# Refining an antibody against a SET domain-containing protein

The target is a SET domain-containing protein from the Terrabacteria group: MRIIYIKDTGKYGRGIYAACDIKKGEFIEEAPLIVIPKDEWKQMRKSILSNYVFQWGEHKAIALGYGSLYNHSYTPNARYHTNVDNCTILFYAFSDIKTGDEITVNYNGDPYDNSPLWFDVID

The starting antibody Fv, with its heavy chain (HC) and light chain (LC) each numbered sequentially: VH: EVKLEESGGGLVQPGGSMKLSCVASGFDFDRAEYNWVRQSPEKGLEWVAEIMHRNDKPVTYYAESVKGRFTISSDKSKRSVYLQMNNLRAEDTGIYFCSLENLYLPYWGQGTLVTVSS VL: QAVVTQESALTTSPGETVTLTCRSSTGSRYQLPLVNWVQEKPDHLFTGLIGGTTNRVPGVPARFSGSLIGDKAALTITGAQTDDEAIYFCALWYSSQKVFGGGTKLTVL

Predicted starting complex, target first:
């Protein structure tokens, strides 16, 4: 059984939700990436993919599993760590997450970074 | 420059109470996780408590050994984090450090000595 | 409960490269990407070195680096100096608890 699930909220699109309580510091998911070289991204950046990419050095990346479906928040309850050697992103609880809570990350990487993103943020 | 300055330590009898303070400067106060960590010769470094803020509300965590006796709190207007310690025991003796994490990075204060002894 | 394991002591010489390790008793590599390293010098002077396993605190010399090696987090000192003689602790979060290792005493002779 997965500890997370997709929920379509209609108005705000899909999000990832906790299927059980997840304690601070606990592992959520390791998501493999498809890395998009910066030259190829230039030709795709006006597509829907711009709403789902992570920064990956000078490139962009789409995370598989549920990895690209986490919504952004400037007050996230999760954080992620990049594993360059395995070409993956690992997701961890930043604070305690209760069953039924939406799981969110800050796409700037740092949970406290208020910098604008490259895509529209719906708060 | 990140700076942390602890105060409030001293000698206290078993069963007594004490409040430690930590003044933080050099960054946005609400944008860090603040911790109390203590050191003793017998146990080495032992994490005590953490406070962080999400959506302007405090979120706290406690080591099992202090839960119910210690309370971590903050006051943004004074840029301060506090540790209220009640029902103190001899095993609570140690040097208490304020530490924080900002952008994953750990910063530590100089510590304040707490001695619980008859 | 998690136990964090470090070498109790290591000895090196000035100019040598030395690596300190940090491992969780759970055996899971997933806990290691969020490891902090901190240095203790006399008298109880603690300095943060590395956070998030690899990120150096501003002002920490470049000879200090953090990495993952297999199921362990590692602190490497490339070109050790006599003033690197200290105790080094690692720490990580597990199940709403922060856990410190026992510390590694590094001697530089």
């Amino acid at each position: 059984m997965r500890i997370i699930y997709i929920k379509d909220t209609g108005k705000y699109g899909r999000g990832i939700y906790a299927a059980c309580d997840i304690k601070k510091g606990e592992f959520i998911e390791e998501a493999p990436l498809i890395v998009i070289p910066k030259d190829e991204w230039k030709q795709m950046r006006k597509s829907i993919l711009s709403n789902y990419v992570f920064q990956w050095g000078e490139h962009k990346a789409i995370a598989l599993g549920y990895g690209s479906l986490y919504n952004h928040s400037y007050t996230p309850n999760a954080r992620y760590h990049t594993n360059v050697d395995n070409c993956t992103i690992l997701f961890y609880a930043f604070s305690d997450i209760k069953t039924g809570d939406e799981i969110t990350v800050n796409y700037n990487g740092d949970p406290y970074d208020n910098s604008p993103l490259w895509f529209d943020v719906i708060d | 420059e990140v700076k942390l300055e602890e105060s409030g330590g001293g000698l206290v009898q078993p069963g007594g109470s004490m409040k430690l303070s930590c003044v933080a400067s050099g960054f946005d106060f609400d944008r860090a996780e603040y911790n109390w960590v203590r050191q003793s010769p017998e146990k080495g470094l032992e994490w005590v408590a953490e406070i962080m803020h999400r959506n302007d509300k405090p979120v706290t965590y406690y080591a099992e050994s202090v839960k119910g006796r210690f309370t971590i709190s903050s006051d943004k207007s004074k840029r301060s984090v506090y540790l209220q310690m009640n029902n103190l025991r001899a095993e609570d003796t140690g040097i208490y450090f304020c530490s924080l994490e900002n952008l994953y990075l750990p910063y530590w204060g100089q510590g304040t000595l707490v001695t619980v002894s008859s | 409960q998690a136990v964090v394991t470090q070498e109790s002591a290591l000895t090196t010489s000035p100019g040598e490269t030395v690596t300190l390790t940090c491992r969780s008793s759970t055996g899971s590599r997933y806990q290691l990407p969020l490891v902090n390293w901190v240095q203790e010098k006399p008298d109880h002077l603690f300095t943060g070195l590395i956070g998030g396993t690899t990120n150096r605190v501003p002002g920490v010399p470049a000879r200090f680096s953090g990495s993952l090696i297999g199921d362990k987090a590692a602190l490497t000192i490339t070109g050790a100096q006599t003033d690197d003689e200290a105790i080094y602790f690692c720490a990580l979060w597990y199940s709403s608890q922060k856990v410190f290792g026992g510390g590694t005493k590094l001697t530089v002779l």

Every structure and binding outcome here comes from computation, and none has been measured.

## Round 1: HC Arg31 and LC Ser96

Two swaps come together: HC arginine 31 to glycine and LC serine 96 to arginine. Arg31, in CDR-H1, rests against target Tyr112. Ser96, in CDR-L3, hydrogen-bonds to target Asp96 and the backbone of target Lys24.

The pair is predicted to be severely damaging, so the starting design remains the baseline. The variant has no reliable binding pose. Removing a side chain at one site and crowding another could both hurt, and their effects can't be separated.

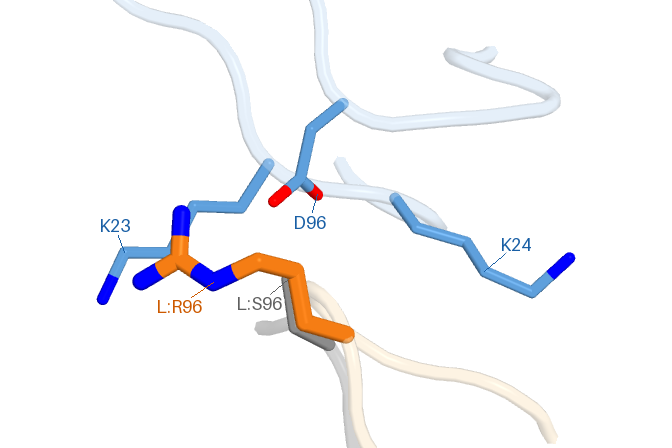
LC serine 96 to arginine, laid onto the earlier pose near target Lys23, Lys24 and Asp96, with the old side chain gray, the new one orange and the target blue. Throughout, dashed lines are the polar contacts of just the one model drawn; a bond that most other predictions lack is treated as absent in the text.

## Round 2: LC Ser96

The swap is LC serine 96 to threonine, which adds a methyl group to the residue bonding with target Lys24 and Asp96.

Predicted affinity is lower, and the baseline stays. Thr96 keeps the backbone-to-backbone bond with Lys24 and touches target Lys23, but loses serine's other hydrogen bonds. HC Met52 also leaves target Ser95. A hydroxyl alone seems insufficient, perhaps because branching stops it from pointing the same way.

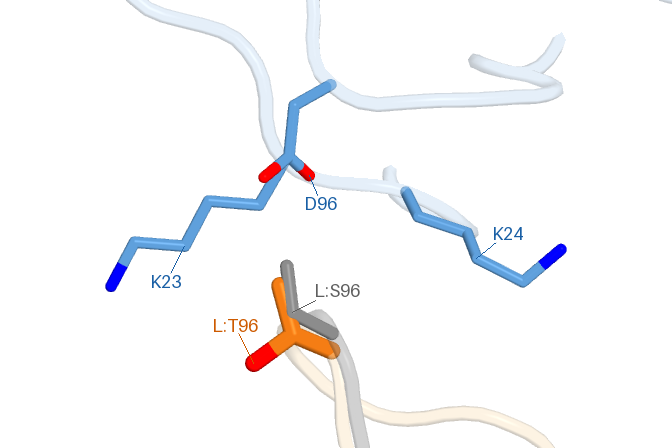
LC serine 96 to threonine, beside target Lys23, Lys24 and Asp96.

## Round 3: HC Leu103

In CDR-H3, we change HC leucine 103 to glutamine. The leucine lies against target Asp110.

This is predicted to be advantageous, and Gln103 joins the baseline. Glutamine keeps the contact and adds a hydrogen bond to Asp110. An amide probably makes a better neighbor for an acidic residue than a hydrocarbon does.

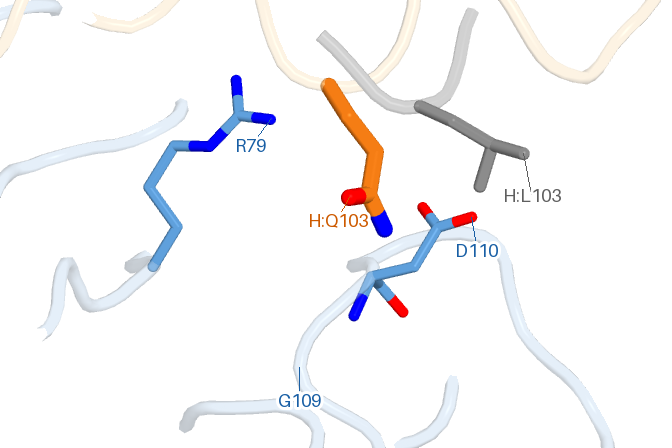
HC leucine 103 to glutamine, with target Arg79, Gly109 and Asp110.

## Round 4: HC Arg31, Arg54, Tyr104 and LC Tyr30

The swaps are HC arginine 31 to methionine, HC arginine 54 to histidine, HC tyrosine 104 to aspartate and LC tyrosine 30 to serine. Arg31 and Tyr104 hydrogen-bond to target Tyr112 and Arg79 respectively, and Arg54 to the backbone of target Thr75 and Pro76. Tyr30 sits against target Phe27, Glu30 and Leu90, bonding to Glu30 and, through its backbone, to target Tyr92.

The variant ranks far lower and is dropped. Its placement on the target is uncertain. Disturbing so many bonded positions may be too much, but no single swap can be blamed.

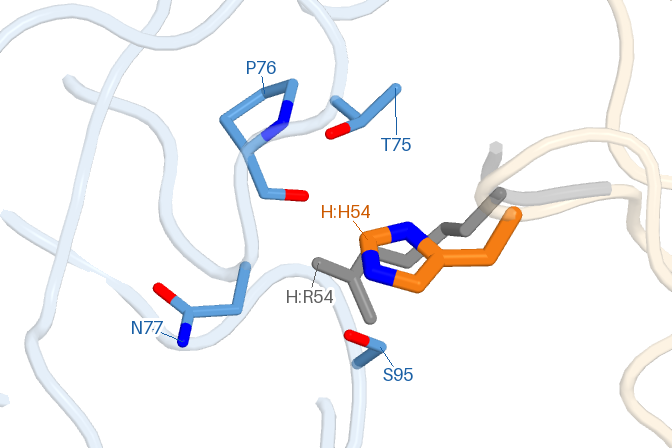
HC arginine 54 to histidine, near target Thr75, Pro76, Asn77 and Ser95.

## Round 5: HC Arg31, Asn102, Tyr104 and LC Leu34

This round combines HC arginine 31 to lysine, HC asparagine 102 to arginine, HC tyrosine 104 to leucine and LC leucine 34 to glycine. Arg31 bonds to the backbone of target Tyr112, while Asn102 only grazes target Asp110 and Tyr112. Tyr104 bonds to target Arg79, and Leu34 touches target Tyr92.

Predicted affinity is higher, and all four swaps carry forward. Lys31 stays against Tyr112, and Leu104 meets Arg79 and target His81. Arg102 finds no consistent partner, Gly34 just brushes His81, and HC Gln103 no longer nestles against Asp110. These contacts don't explain the gain, which belongs to the set as a whole.

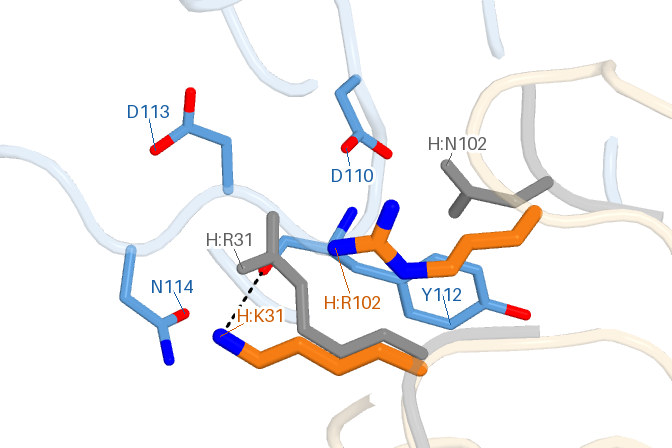
HC arginine 31 to lysine and HC asparagine 102 to arginine, with target Asp110, Tyr112, Asp113 and Asn114.

## Round 6: HC Ala32 and Arg54

We pair HC alanine 32 to leucine with HC arginine 54 to tyrosine. Ala32 hardly reaches target Tyr112. Arg54, in CDR-H2, bonds to the backbone of target Thr75 and Pro76 and leans on target Asn77.

The result ranks much lower, and neither swap is kept. Leu32 remains marginal. Tyr54 touches target Thr75, Phe94, Ser95 and Tyr112 and bonds to Ser95, but the bonds to the loop backbone are gone. Arginine is well suited to backbone carbonyls, so its loss is a plausible cause, though the bulkier Leu32 could also disturb its own loop.

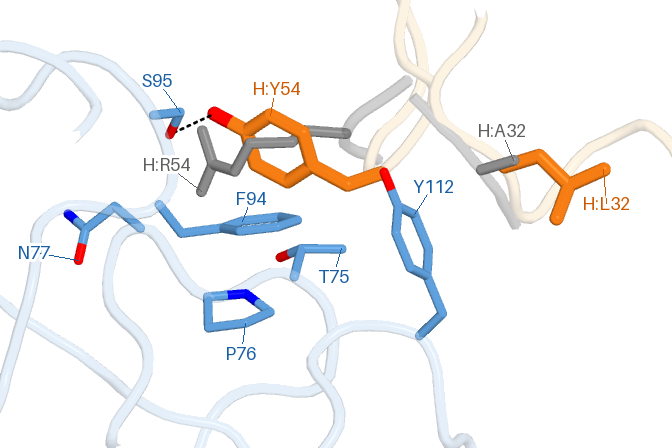
HC arginine 54 to tyrosine and HC alanine 32 to leucine, among target Thr75, Pro76, Asn77, Phe94, Ser95 and Tyr112.

## Round 7: LC Tyr30

In CDR-L1, the swap is LC tyrosine 30 to methionine. The tyrosine contacts target Phe27 and Leu90 and bonds to target Glu30 and Tyr92.

It is predicted to be damaging, so tyrosine stays. Met30 holds no lasting contact with the target. The salt bridge from LC Arg29 to Glu30 also disappears, as does a bond from LC Ser96 to the target Lys24 backbone. A rigid ring tipped with a hydroxyl appears to steady this region in a way a flexible hydrophobe cannot.

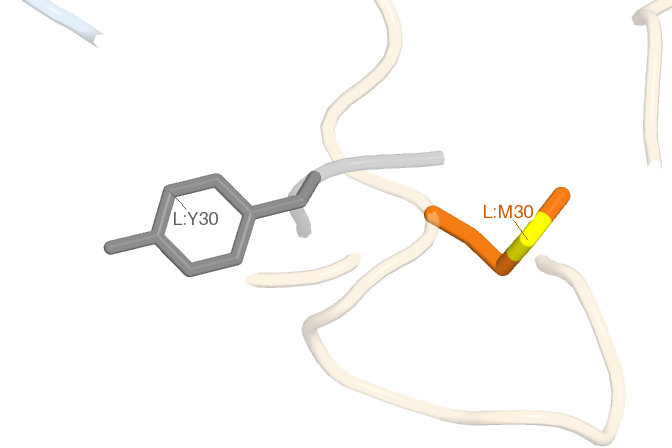
LC tyrosine 30 to methionine, with the old binder laid onto the new pose.

## Round 8: HC Glu33 and LC Pro33

Here HC glutamate 33 to tryptophan accompanies LC proline 33 to glutamine. Glu33 lies against target Phe94 and Tyr112 and hydrogen-bonds to the latter. Pro33 touches target His81 and Tyr92.

Predicted affinity is far lower, leaving the baseline unchanged. No dependable pose emerges. Tryptophan may be too large for the glutamate's site, while removing proline may loosen CDR-L1. This round can't distinguish the two.

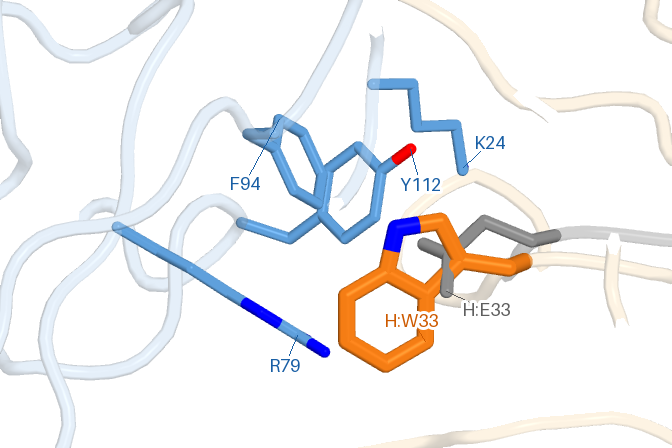
HC glutamate 33 to tryptophan, near target Lys24, Arg79, Phe94 and Tyr112.

## Round 9: LC Pro33 and Gly34

Neighbors change together: LC proline 33 to isoleucine and LC glycine 34 to tyrosine. Pro33 meets target His81 and Tyr92, and Gly34 only skims His81.

The variant ranks higher and becomes the baseline. Ile33 keeps proline's partners and also reaches target Leu90. Tyr34 settles against target Arg79 and Tyr92, while HC Leu104 gives up Arg79 and His81. The pair probably covers this face of the target's strands more fully, though neither swap can claim the gain alone.

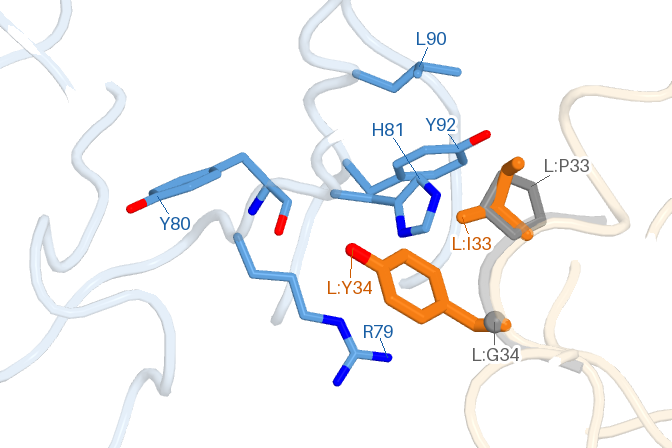
LC proline 33 to isoleucine and LC glycine 34 to tyrosine, with target Arg79, Tyr80, His81, Leu90 and Tyr92.

## Round 10: LC Ser95

The swap is LC serine 95 to tryptophan, at a CDR-L3 position in faint contact with target Lys23, Lys24 and Glu26.

It is predicted to be tolerated, with no clear gain, and serine stays. Trp95 lies against Lys23 and Glu26 and hydrogen-bonds to Glu26. Such contacts may be worth little if they remain exposed to water.

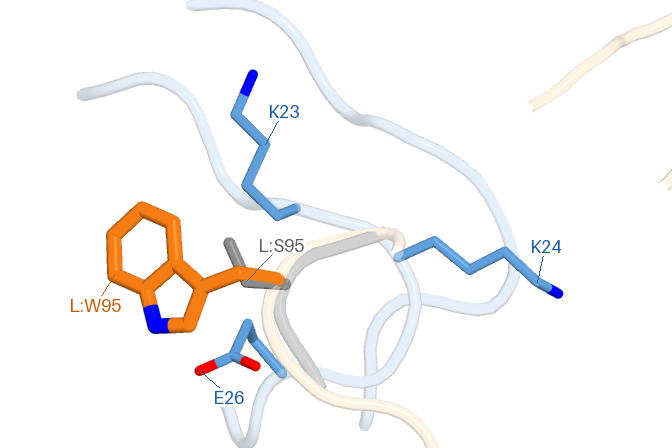
LC serine 95 to tryptophan, beside target Lys23, Lys24 and Glu26.

## Round 11: LC Ser96

Next comes LC serine 96 to valine. In this baseline, the serine touches target Lys23 and bonds to target Asp96 and the Lys24 backbone.

Predicted affinity is much lower, and the swap is discarded. Val96 retains only the Lys23 contact, and HC Tyr61 loses its bond to the Asp96 backbone. Valine has threonine's branching without its hydroxyl, so both results suggest a site that needs a small, unbranched hydrogen-bond donor.

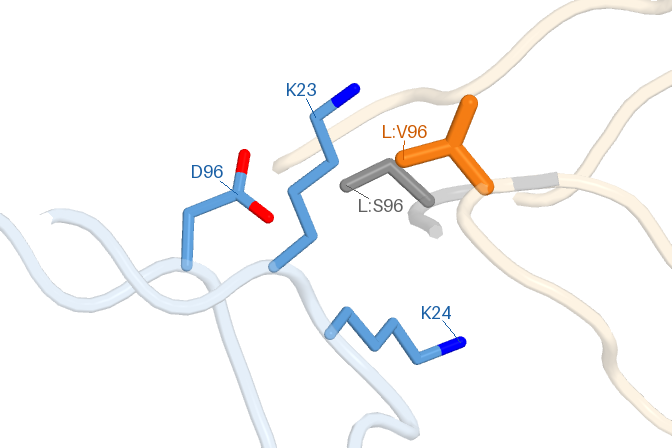
LC serine 96 to valine, with target Lys23, Lys24 and Asp96.

## Round 12: LC Ile33 and Ser96

We combine LC isoleucine 33 to tryptophan with LC serine 96 to tryptophan. Ile33 sits on target His81, Leu90 and Tyr92, and Ser96 bonds to target Lys24 and Asp96.

Together they are predicted to be very damaging, and the baseline holds. Trp33 keeps isoleucine's partners and adds target Asn83. Trp96 keeps the backbone pairing with Lys24 but loses the bond to Asp96, as does HC Tyr61. Earlier rounds make position 96 the likelier cause, without clearing Trp33.

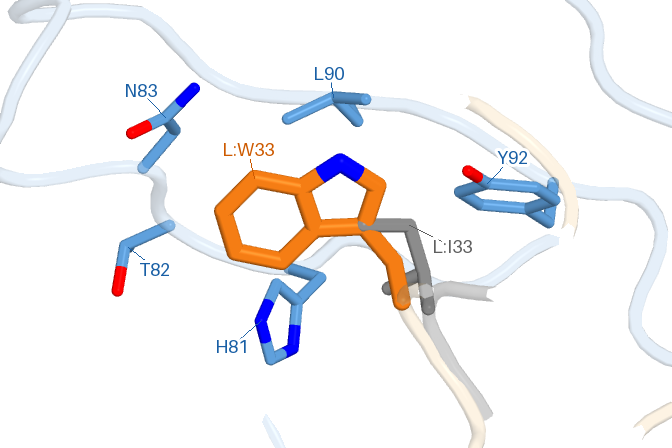
LC isoleucine 33 to tryptophan, among target His81, Thr82, Asn83, Leu90 and Tyr92.

## Round 13: LC Ile33

LC isoleucine 33 to glutamine puts a polar side chain where the isoleucine meets target His81, Leu90 and Tyr92.

The two designs rank about equally, and isoleucine is retained. Gln33 still touches His81 and Tyr92, and a new hydrogen bond to His81 may offset losing Leu90. This tolerance points toward HC Trp33 as the trouble in round 8, although the baseline was different then.

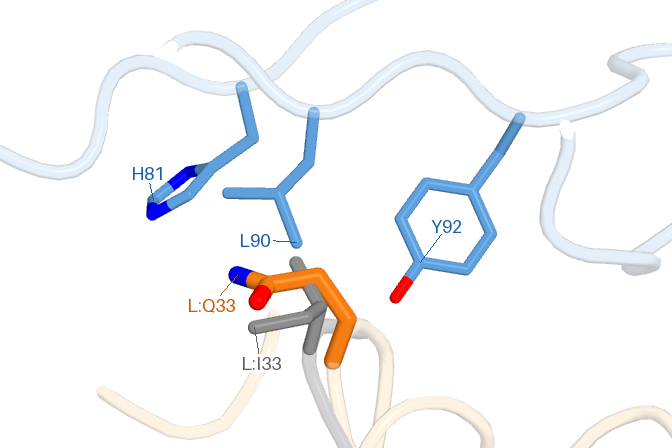
LC isoleucine 33 to glutamine, with target His81, Leu90 and Tyr92.

## Round 14: HC Glu33, Met52 and LC Tyr30, Ser96

The swaps are HC glutamate 33 to aspartate, HC methionine 52 to threonine, LC tyrosine 30 to isoleucine and LC serine 96 to threonine. Glu33 bonds to target Tyr112, and Met52 rests on target Phe94 and Ser95. Tyr30 bonds to target Glu30 and Tyr92, and Ser96 to target Lys24 and Asp96.

This set ranks far lower and is set aside. The prediction settles on no convincing pose. Thr96 was already unfavorable alone, and the other swaps may compound that by shortening their reach.

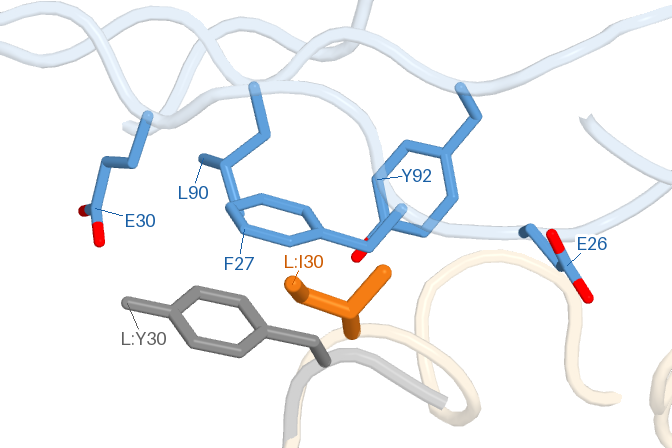
LC tyrosine 30 to isoleucine, laid onto the earlier pose near target Glu26, Phe27, Glu30, Leu90 and Tyr92.

## Round 15: LC Tyr34

LC tyrosine 34 to tryptophan enlarges the ring lying against target Arg79 and Tyr92.

Predicted affinity is essentially unchanged, so tyrosine remains. Trp34 keeps both partners and extends to target Tyr80 and His81. Either ring seems to cover the useful surface, with little reward for extra area.

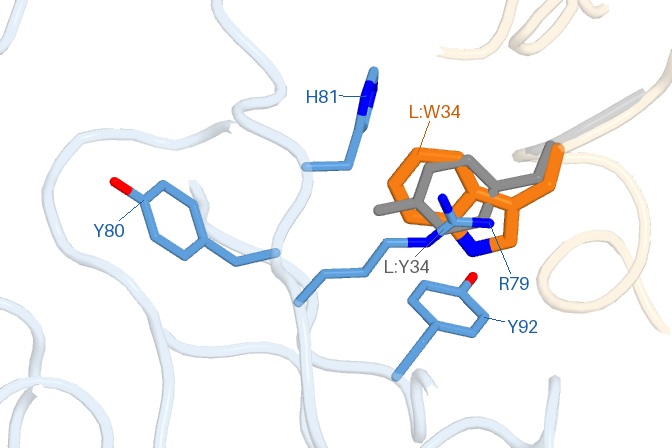
LC tyrosine 34 to tryptophan, with target Arg79, Tyr80, His81 and Tyr92.

## Round 16: HC Asp30

The swap is HC aspartate 30 to glutamate, at a CDR-H1 position that scarcely contacts target Tyr112.

It is predicted to be neutral and isn't adopted. Glu30 is just as peripheral, so the same charge on a longer side chain probably changes little.

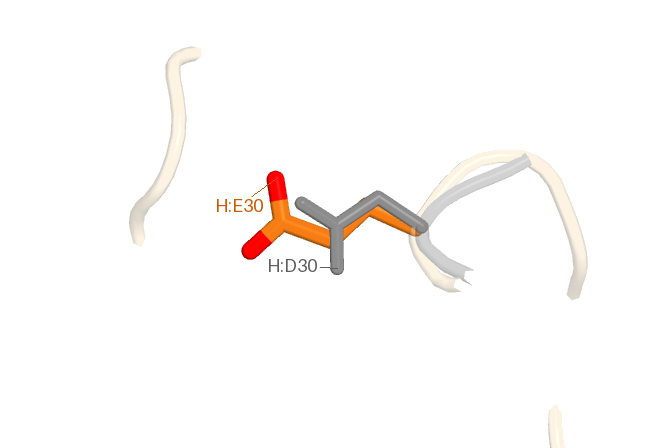
HC aspartate 30 to glutamate, with no target residue close enough to draw.

## Round 17: HC Met52 and LC Tyr30, Gln31, Tyr34

HC methionine 52 to isoleucine comes with LC tyrosine 30 to alanine, LC glutamine 31 to alanine and LC tyrosine 34 to asparagine. Met52 touches target Phe94 and Ser95. Tyr30 engages target Phe27, Glu30, Leu90 and Tyr92, Gln31 has no regular partner, and Tyr34 meets target Arg79 and Tyr92.

The combination is predicted to be strongly damaging, and the baseline stands. Ala30 keeps only Phe27, Asn34 only Tyr92, and Ala31 stays out of contact. Ile52 trades Ser95 for target Lys24. HC Glu33 gains a salt bridge to Arg79, but HC Arg54 lets go of target Thr75 and Asn77. Losing both CDR-L1 rings is a likely contributor, though no swap is isolated.

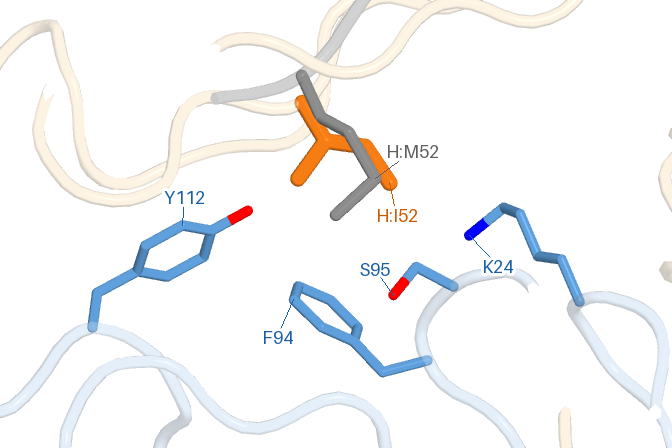
HC methionine 52 to isoleucine, near target Lys24, Phe94, Ser95 and Tyr112.

## The final design

The best design is the baseline from round 9: VH: EVKLEESGGGLVQPGGSMKLSCVASGFDFDKAEYNWVRQSPEKGLEWVAEIMHRNDKPVTYYAESVKGRFTISSDKSKRSVYLQMNNLRAEDTGIYFCSLERQLLPYWGQGTLVTVSS VL: QAVVTQESALTTSPGETVTLTCRSSTGSRYQLIYVNWVQEKPDHLFTGLIGGTTNRVPGVPARFSGSLIGDKAALTITGAQTDDEAIYFCALWYSSQKVFGGGTKLTVL

It differs from the start at HC Lys31, Arg102, Gln103 and Leu104 and LC Ile33 and Tyr34. Its predicted affinity is far higher, and its interface is modelled with confidence.

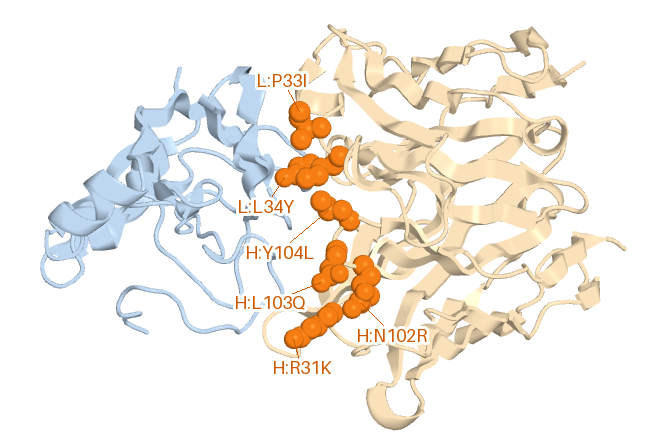
The whole final complex, with the target pale blue, the binder pale orange and side chains that differ from the start as orange spheres.

## What this target wants

The predictions most clearly favor serine at LC 96, bonding to target Lys24 and Asp96, and tyrosine at LC 30, spanning target Phe27, Glu30 and Leu90. Every variant replacing either ranks lower, including single swaps.

Over target Arg79, His81, Leu90 and Tyr92, they favor a medium side chain at LC 33, isoleucine or glutamine, beside an aromatic ring at LC 34. Glutamine beats leucine at HC 103 near target Asp110, although that contact is not prominent in the final interface.

HC Arg54 offers hydrogen bonds to the target Thr75 and Pro76 backbone, while HC Glu33 and Met52 meet target Phe94, and HC Lys31 and Glu33 bond to target Tyr112. Keeping these looks sensible, though they were only changed in combinations. The salt bridges from HC Glu50 to target Lys24 and LC Arg29 to target Glu30 persist, as do the contacts of HC Tyr61 and LC Trp93 with Lys24, but none of these binder residues was varied.

The predictions argue against branching or bulk at LC 96, against removing the ring at LC 30, and against trading established hydrogen bonds for broader contact. Extra surface alone, as with tryptophan at LC 34 or 95, brings no clear predicted gain.